# A nanobody against a Marinilabilia DNA alkylation repair enzyme

A target tryptophan, flanked by a methionine and a phenylalanine, marked a hydrophobic patch in this helical, highly charged site. The target was a DNA alkylation repair enzyme from Marinilabilia, and the binder was a 126-residue nanobody. Every structure and outcome here was computed, and none was measured.

Target sequence: MKFFTVQPEIDRQIESVMRRIRNLKDGETADLMKESGARYRQNYGVSVVYLRKIAGDFPKSEALASRLWAREIRETMILATMLVDFESLPEESLNEWGQMLHTIELSEQIGRNLLSGEKVSPQFLIDWLRSEQVYAKYAAAMGIGWRLRLVGGDSFSELPDLMDEFRAMASDPQMMRAAGFALKMAGRYSSFKELIFNSVKEWTKDDNVCISETGKDVVFELEAFM

Starting nanobody: QVQLVESGGGLVQAGGSLRLSCAASGRTFSLKGMGWFRQAQGKEREFVATINWRDGSTYYTNSVKGRFTISRDDATNTVYLQMNSLKPEDTAIYYCAASSFWFESDPEESFEDDYWGQGTQVTVSS

Here is the predicted structure of the unmutated complex.
């Protein structure tokens, strides 16, 4: 159980967030998500579009985001990734969030909303990419891909040094899509395109079907831009 | 590139039905999803419906659930939007979109400015 100091304004903000979530509850959608394997302690079925609108009504705050995350509700965990900047969280706390990731949905959201930031150190992303936690690896690859897309090719110059890590991810059906996403985003830039193309072209011949399919998908995407 | 051609728009009375079609051509092997968005005069473009191209999963904005149905024809790379029980609030330009990415958390966000049609006008009279 995470221990928080009393902060009345944060408590009021949490109460307001919970009211907004409950007012938008979609039990049918929540049930469909559970049936498809998206397992959360609690799920209100609120779409991410509405969660972004809710987040827009609150200031970014480490105190608010940490409490929302600790509630372990689908909606509050996703909102937590929208309501804090990377540099506002202690790295130890963010590493704990990484260990708590348990769905592709959360991994995509933390990657896009938090790990894509310019101020995220490359080593932090590399450490997650090399971890044994599947969803943290997924989130790091998504964060790298979004960072390249939103900030630019120079925002993650370390990518060529990580081709072995991406290949390892591509060998696993749980992670192959995230590796493919990062490589496609990088491959849009001339500084990476030839290196990525030449590397993944060899993947297309691999006996591992996940690697070869990832290679074919990336090659096909890159050829469309050549 | 992927080219998208919409058809099926027009004028219809409230309570009526229309069926929109969108045919995709060109580099279609990379498509991960197709969908429909709409824009009423003076408003922002909004998500209507999307379909995952691999497994056929469908997603709808709340205001059209139960009234609109998205479907696909893999042989012709065509997506359809069957619109029933139309209301004046459904009046908009309807755009077809296609995407080379599919985000599980945000299927409607999978269509960031990748491939878009020119739009077809739907007008629902009272």
């Amino acid at each position: 159980m995470k221990f928080f100091t009393v902060q009345p304004e944060i408590d009021r903000q949490i109460e307001s967030v919970m009211r907004r979530i409950r007012n938008l509850k979609d039990g049918e959608t929540a049930d469909l998500m559970k049936e498809s394997g998206a397992r959360y302690r609690q799920n209100y079925g609120v779409s991410v579009v509405y969660l972004r609108k809710i987040a827009g009504d609150f200031p970014k705050s480490e105190a608010l985001a940490s409490r929302l995350w600790a509630r372990e509700i689908r909606e509050t965990m996703i909102l937590a990734t929208m309501l804090v900047d990377f540099e506002s969280l202690p790295e130890e706390s963010l590493n704990e969030w990484g260990q708590m990731l348990h769905t592709i949905e959360l991994s995509e959201q933390i990657g896009r909303n938090l790990l894509s930031g310019e101020k995220v150190s490359p080593q932090f992303l590399i450490d997650w990419l090399r971890s044994e936690q599947v969803y943290a690896k997924y989130a790091a690859a998504m964060g790298i891909g979004w960072r390249l897309r939103l900030v630019g090719g120079d925002s993650f110059s370390e990518l060529p040094d990580l081709m072995d890590e991406f290949r390892a991810m591509a060998s696993d059906p749980q992670m192959m899509r995230a590796a493919g996403f990062a490589l496609k985003m990088a491959g849009r830039y001339s500084s990476f395109k030839e290196l990525i193309f030449n590397s993944v072209k060899e993947w297309t011949k691999d006996d591992n079907v996940c690697i070869s399919e990832t290679g074919k998908d990336v090659v096909f995407e890159l050829e469309a831009f050549m | 590139q992927v080219q998208l051609v919409e058809s099926g728009g027009g004028l219809v009375q409230a309570g009526g039905s229309l069926r929109l079609s969108c045919a995709a051509s060109g580099r279609t092997f990379s498509l991960k999803g197709m969908g429909w968005f709409r824009q009423a005069q003076g408003k922002e473009r909004e998500f209507v419906a999307t379909i995952n191209w691999r497994d056929g999963s469908t997603y709808y904005t709340n205001s059209v659930k139960g009234r609109f149905t998205i479907s696909r024809d893999d042989a012709t790379n065509t997506v359809y939007l069957q619109m029933n029980s139309l209301k004046p609030e459904d009046t908009a330009i309807y755009y077809c979109a296609a995407s080379s990415f599919w985000f599980e958390s945000d299927p409607e966000e999978s269509f960031e400015d990748d491939y878009w049609g020119q739009g077809t006008q739907v007008t629902v009279s009272s």

Numbering ran sequentially along each chain, with no antibody scheme. In the starting model, CDR3 placed F103 against target M142, W146 and F181, while CDR1 gathered around target F220. Each mutant was compared with the parent sequence, meaning the best design up to that point.

## CDR1 and the middle of CDR3

Engineered into the parent sequence, S30A was predicted to preserve binding. Alanine rested against target F220 as the CDR1 serine had, suggesting that the hydroxyl contributed little. Elsewhere, binder D106 lost its hydrogen bond to target Q109, and binder E112 its salt bridge to target R112, at no evident cost. The edit was not kept.

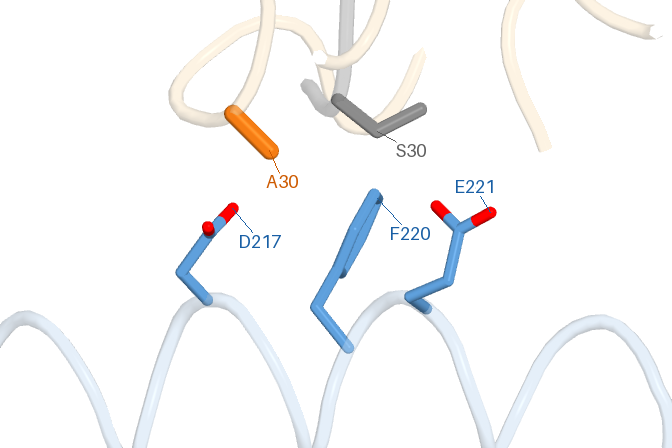
S30A near target D217, F220 and E221, with the old side chain gray, the new one orange and target residues blue. Throughout, dashed lines are the polar contacts of just the one model drawn; the description keeps to bonds found in a majority of the models.

With S30D+F103Y+E104D built in, the nanobody was predicted to be a far looser partner, and the edits were dropped. The parent's F103 had occupied the hydrophobic patch, while its E104 lay against target I104 and made a backbone hydrogen bond to target E108. The mutant could not be placed reliably. Burying a tyrosine hydroxyl may have been costly, but no single edit could be blamed.

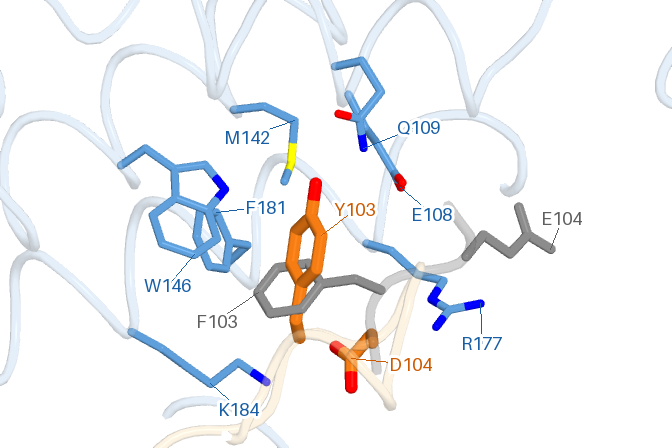
F103Y and E104D beside target E108, M142, W146, R177 and F181.

S105K against the parent sequence gave a large predicted advantage to the parent, which stayed. This CDR3 serine had nestled against target E105 and Q109, hydrogen bonding to target E108 and Q109. No dependable binding mode emerged with lysine. Despite the acids nearby, it was probably too long for a space suited to a small hydroxyl.

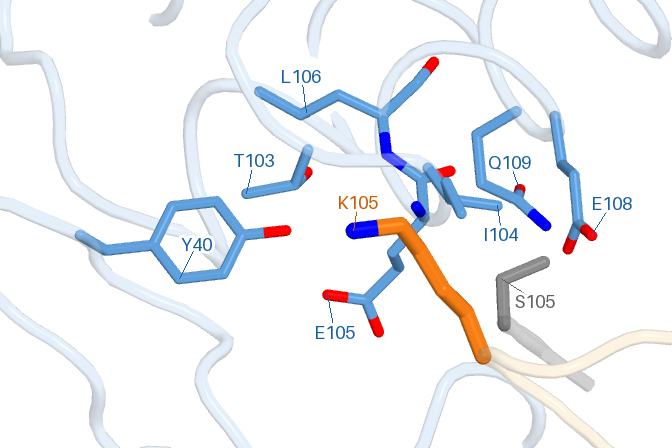
S105K laid onto the parent's pose, among target I104, E105, E108 and Q109.

For R27Y+S105G+E108D, binding was expected to be much weaker than the parent's, and the mutant was set aside. Binder R27 had touched target F220 and A224, and binder E108 had touched target V49. The new contacts were uncertain. Glycine removed the hydrogen-bonding hydroxyl of binder S105 and may have loosened the loop, although its effect was not isolated.

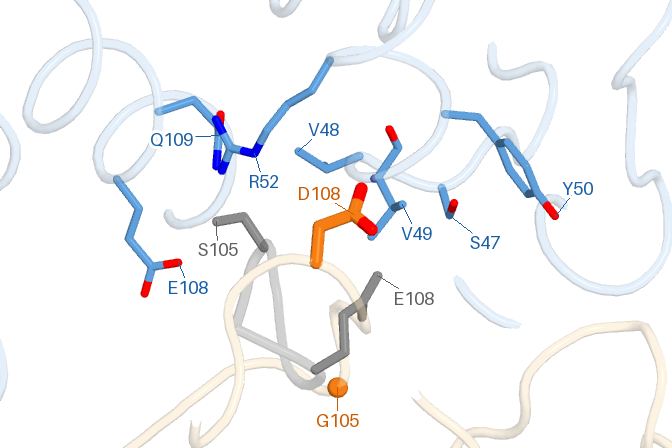
S105G and E108D laid onto the parent's pose, with target V48, V49, R52, E108 and Q109.

S100K, compared with the parent sequence, was predicted to reduce affinity sharply and was discarded. The CDR3 serine had only grazed target K184 and E221, yet the mutant had no well-defined placement. Lysine may have lacked room or been repelled by target K184. Sparse contacts did not mean that the position was free to vary.

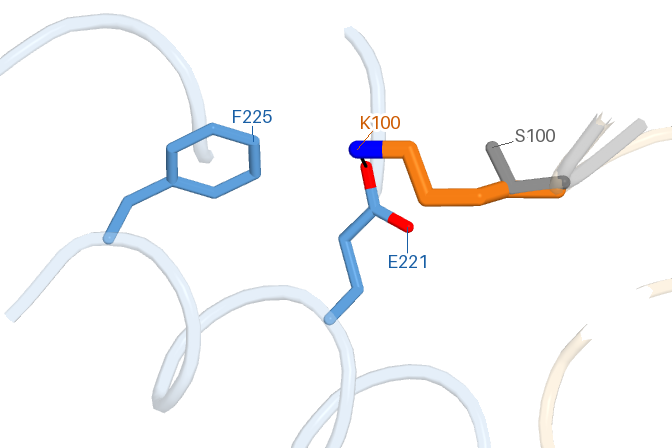
S100K with target E221 and F225.

Introduced into the parent sequence, F101R greatly loosened modelled binding and was rejected. The binder's phenylalanine had leaned on target F181, whereas the arginine mutant found no clear docking position. A likely reason was that a positive charge replaced a hydrophobic contact close to target K184 and R188.

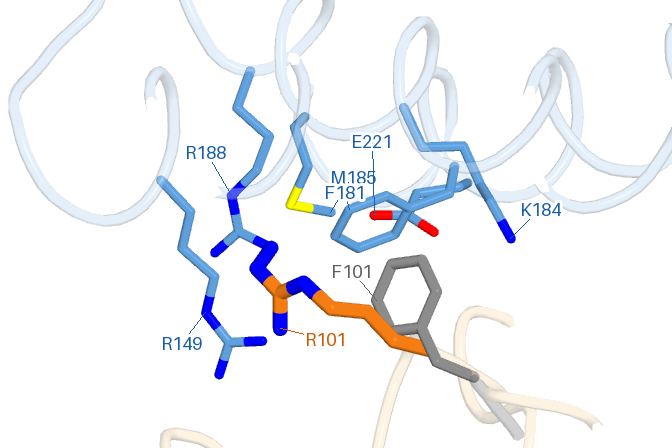
F101R amid target F181, K184, M185 and R188.

## The rim and the hydrophobic patch

With F29Y in place, the target was predicted to find the nanobody an essentially unchanged partner. Either CDR1 ring lay against target F220, so the hydroxyl appeared to be accommodated without benefit. Framework N62 gained a backbone hydrogen bond to target Y50, and binder D106 lost its bond to target Q109. The parent was retained.

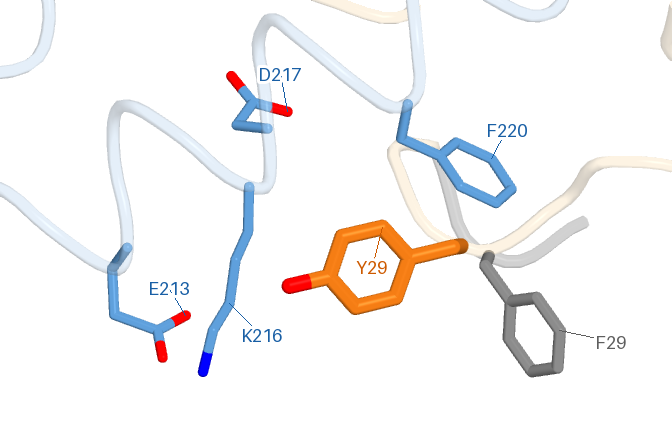
F29Y alongside target E213, K216, D217 and F220.

Between E108R and the parent sequence, the predicted advantage went to the parent, which was kept. The CDR3 glutamate had contacted target V49 without forming a salt bridge, and the arginine's contacts could not be established. The contacts therefore did not explain the loss, though reversing a charge in an acidic loop facing target arginines may have mattered.

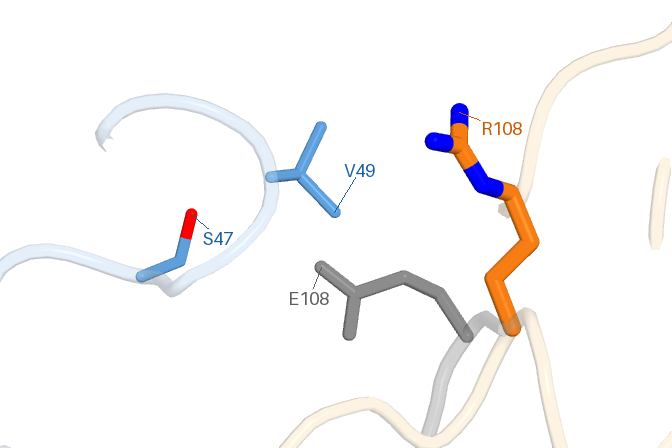
Binder E108R next to target S47 and V49.

The F103R mutant was expected to bind far more weakly than the parent sequence and was not pursued. The binder's ring had fitted among target E108, M142, W146 and F181, and without it no trustworthy complex emerged. Arginine could in principle have paired with target E108, but its charge presumably suited the nonpolar neighbours poorly.

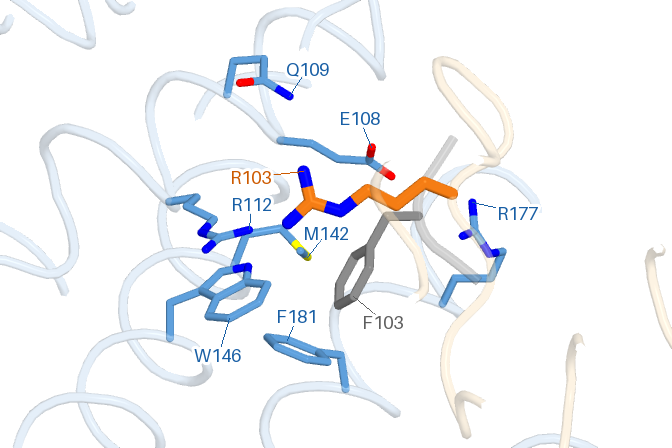
F103R surrounded by target E108, M142, W146 and F181.

Relative to the parent sequence, W102E was predicted to preserve affinity. The CDR3 tryptophan had hydrogen bonded to target R177 through its backbone, and glutamate formed a salt bridge there instead. Binder E109 also gained a bridge to target R52, while binder D106 lost its bond to target Q109. The indole seemed dispensable, but the edit was not carried forward.

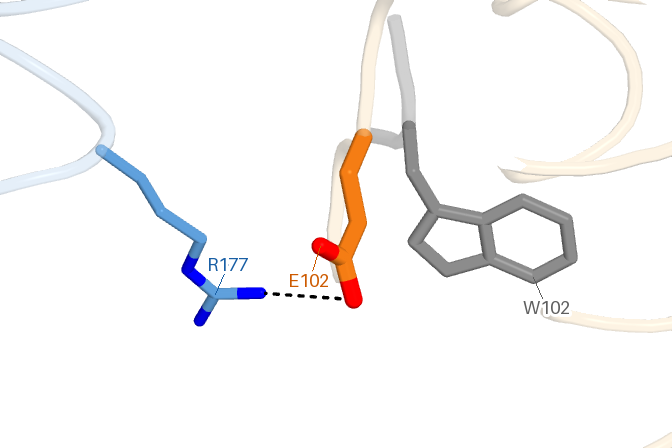
W102E with target R177.

Engineered together, S30Y+S100K+F101W loosened predicted binding severely, and the parent stood. Binder S30 and F101 had met target F220 and F181 respectively, but the mutant's arrangement was unresolved. S100K had already caused a large loss alone, so this result said little about either aromatic edit.

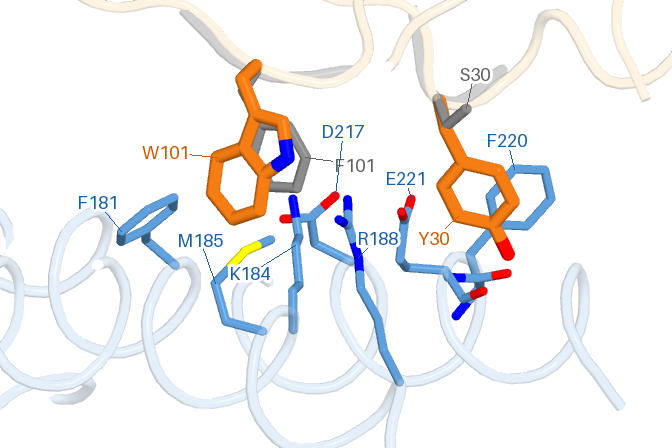
F101W and S30Y laid onto the parent's pose, near target F181, M185, D217 and F220.

## The end of CDR3 and the helix facing CDR1

With E112D built in, the nanobody was predicted to be a far tighter partner, and this mutant became the parent sequence. The glutamate had bridged target R112 and R149. Aspartate gave up the former but sat against R149 and kept that salt bridge, while binder D113 gained one with target R188. Holding the same charge on a shorter side chain may have let this acidic stretch settle closer to the target's arginines.

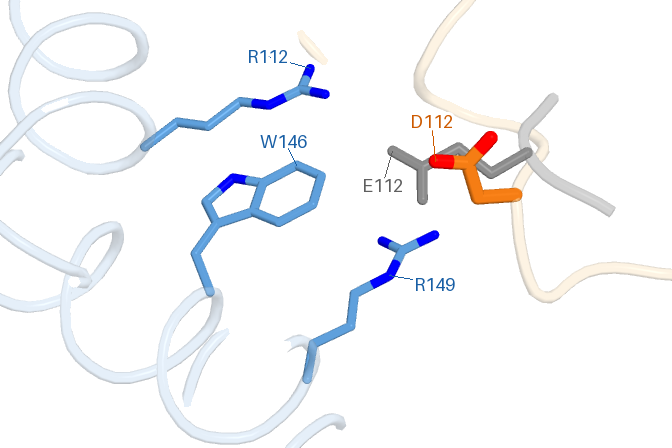
Binder E112D with target R112, W146 and R149.

F29S+S30R+F101V against the new parent gave the predicted advantage to the mutant, and all its edits were carried forward. Binder S30 had only brushed the target in that parent, whereas R30 formed salt bridges with target E213 and D217 and lay along K216, D217 and F220. Binder S29 surrendered most of the phenylalanine's contact with target K216 and F220. Binder V101 still met target F181 but no longer M185, and binder R27 gained a hydrogen bond to the backbone of target F220. The new arginine's reach toward the acids was a plausible source of the gain, though no mutant isolated it.

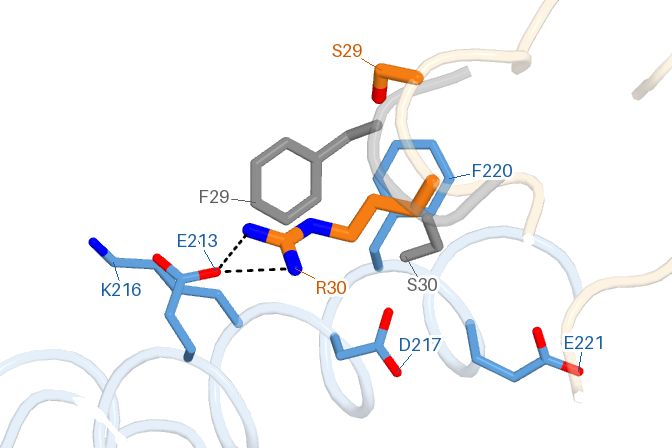
S30R and F29S facing target E213, K216, D217 and F220.

For Y115A, binding was expected to be on par with the parent's. This tyrosine at the end of CDR3 had only skimmed target F225, and alanine made no lasting contact. Binder R27 picked up target A224, while binder D114 lost a salt bridge to target R188. The ring apparently added little, and the parent remained.

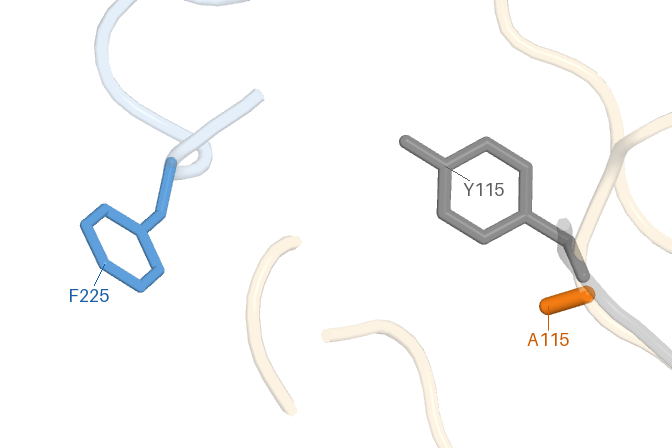
Y115A near target F225.

Y115H, compared with the parent sequence, was predicted to leave affinity about the same and was not adopted. Histidine did not maintain the faint contact with target F225, consistent with a position at the margin of the interface.

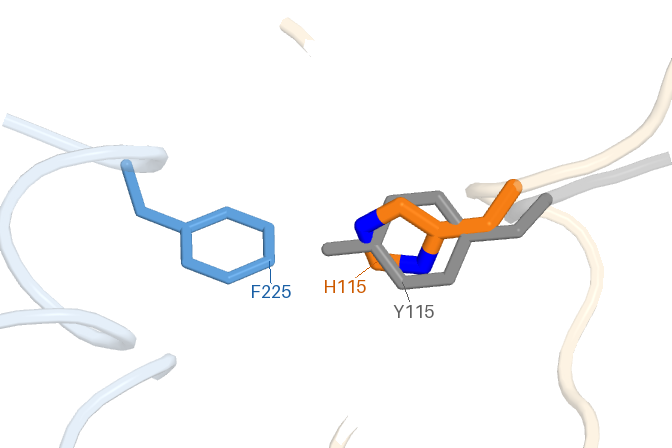
Y115H near target F225.

## The whole interface

The best design carried F29S+S30R+F101V+E112D and was predicted to bind far better than the starting nanobody, in a well-defined pose.

Final sequence: QVQLVESGGGLVQAGGSLRLSCAASGRTSRLKGMGWFRQAQGKEREFVATINWRDGSTYYTNSVKGRFTISRDDATNTVYLQMNSLKPEDTAIYYCAASSVWFESDPEESFDDDYWGQGTQVTVSS

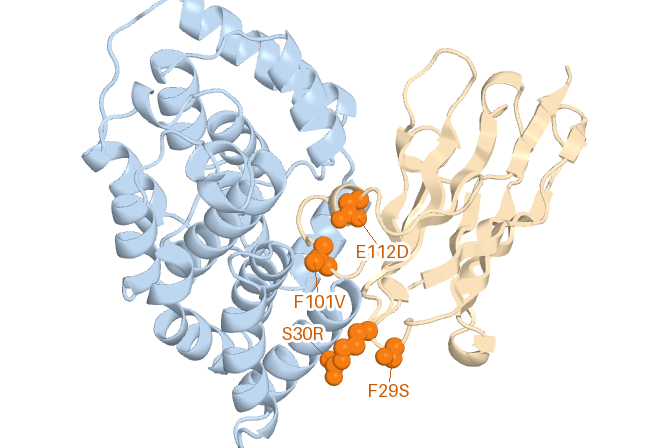
The final complex, with the target pale blue, the binder pale orange and the side chains changed from the start as orange spheres.

The predictions favored a CDR3 built around F103 in the target's M142, W146 and F181 patch, with S105 hydrogen bonding to target E108 and Q109. They favored a nonpolar residue at binder position 101, where valine sufficed in combination, and a small one at 100, where serine ultimately bonded to target K184 and E221. Lysine at 100 or 105 and arginine at 101 or 103 were the clearest things to avoid, and arginine at binder 108 was also disfavored.

Farther along CDR3, the models favored acids facing target R52, R112, R149 and R188, especially aspartate at binder 112. The exact pairings were less certain, since D112 bridged target R188 rather than R149 in the final model. In CDR1, the favored design presented basic side chains, R27, R30 and K32, to target E213, D217 and E223 around F220. Binder positions 29, 102 and 115 tolerated the single edits tried, with no predicted gain.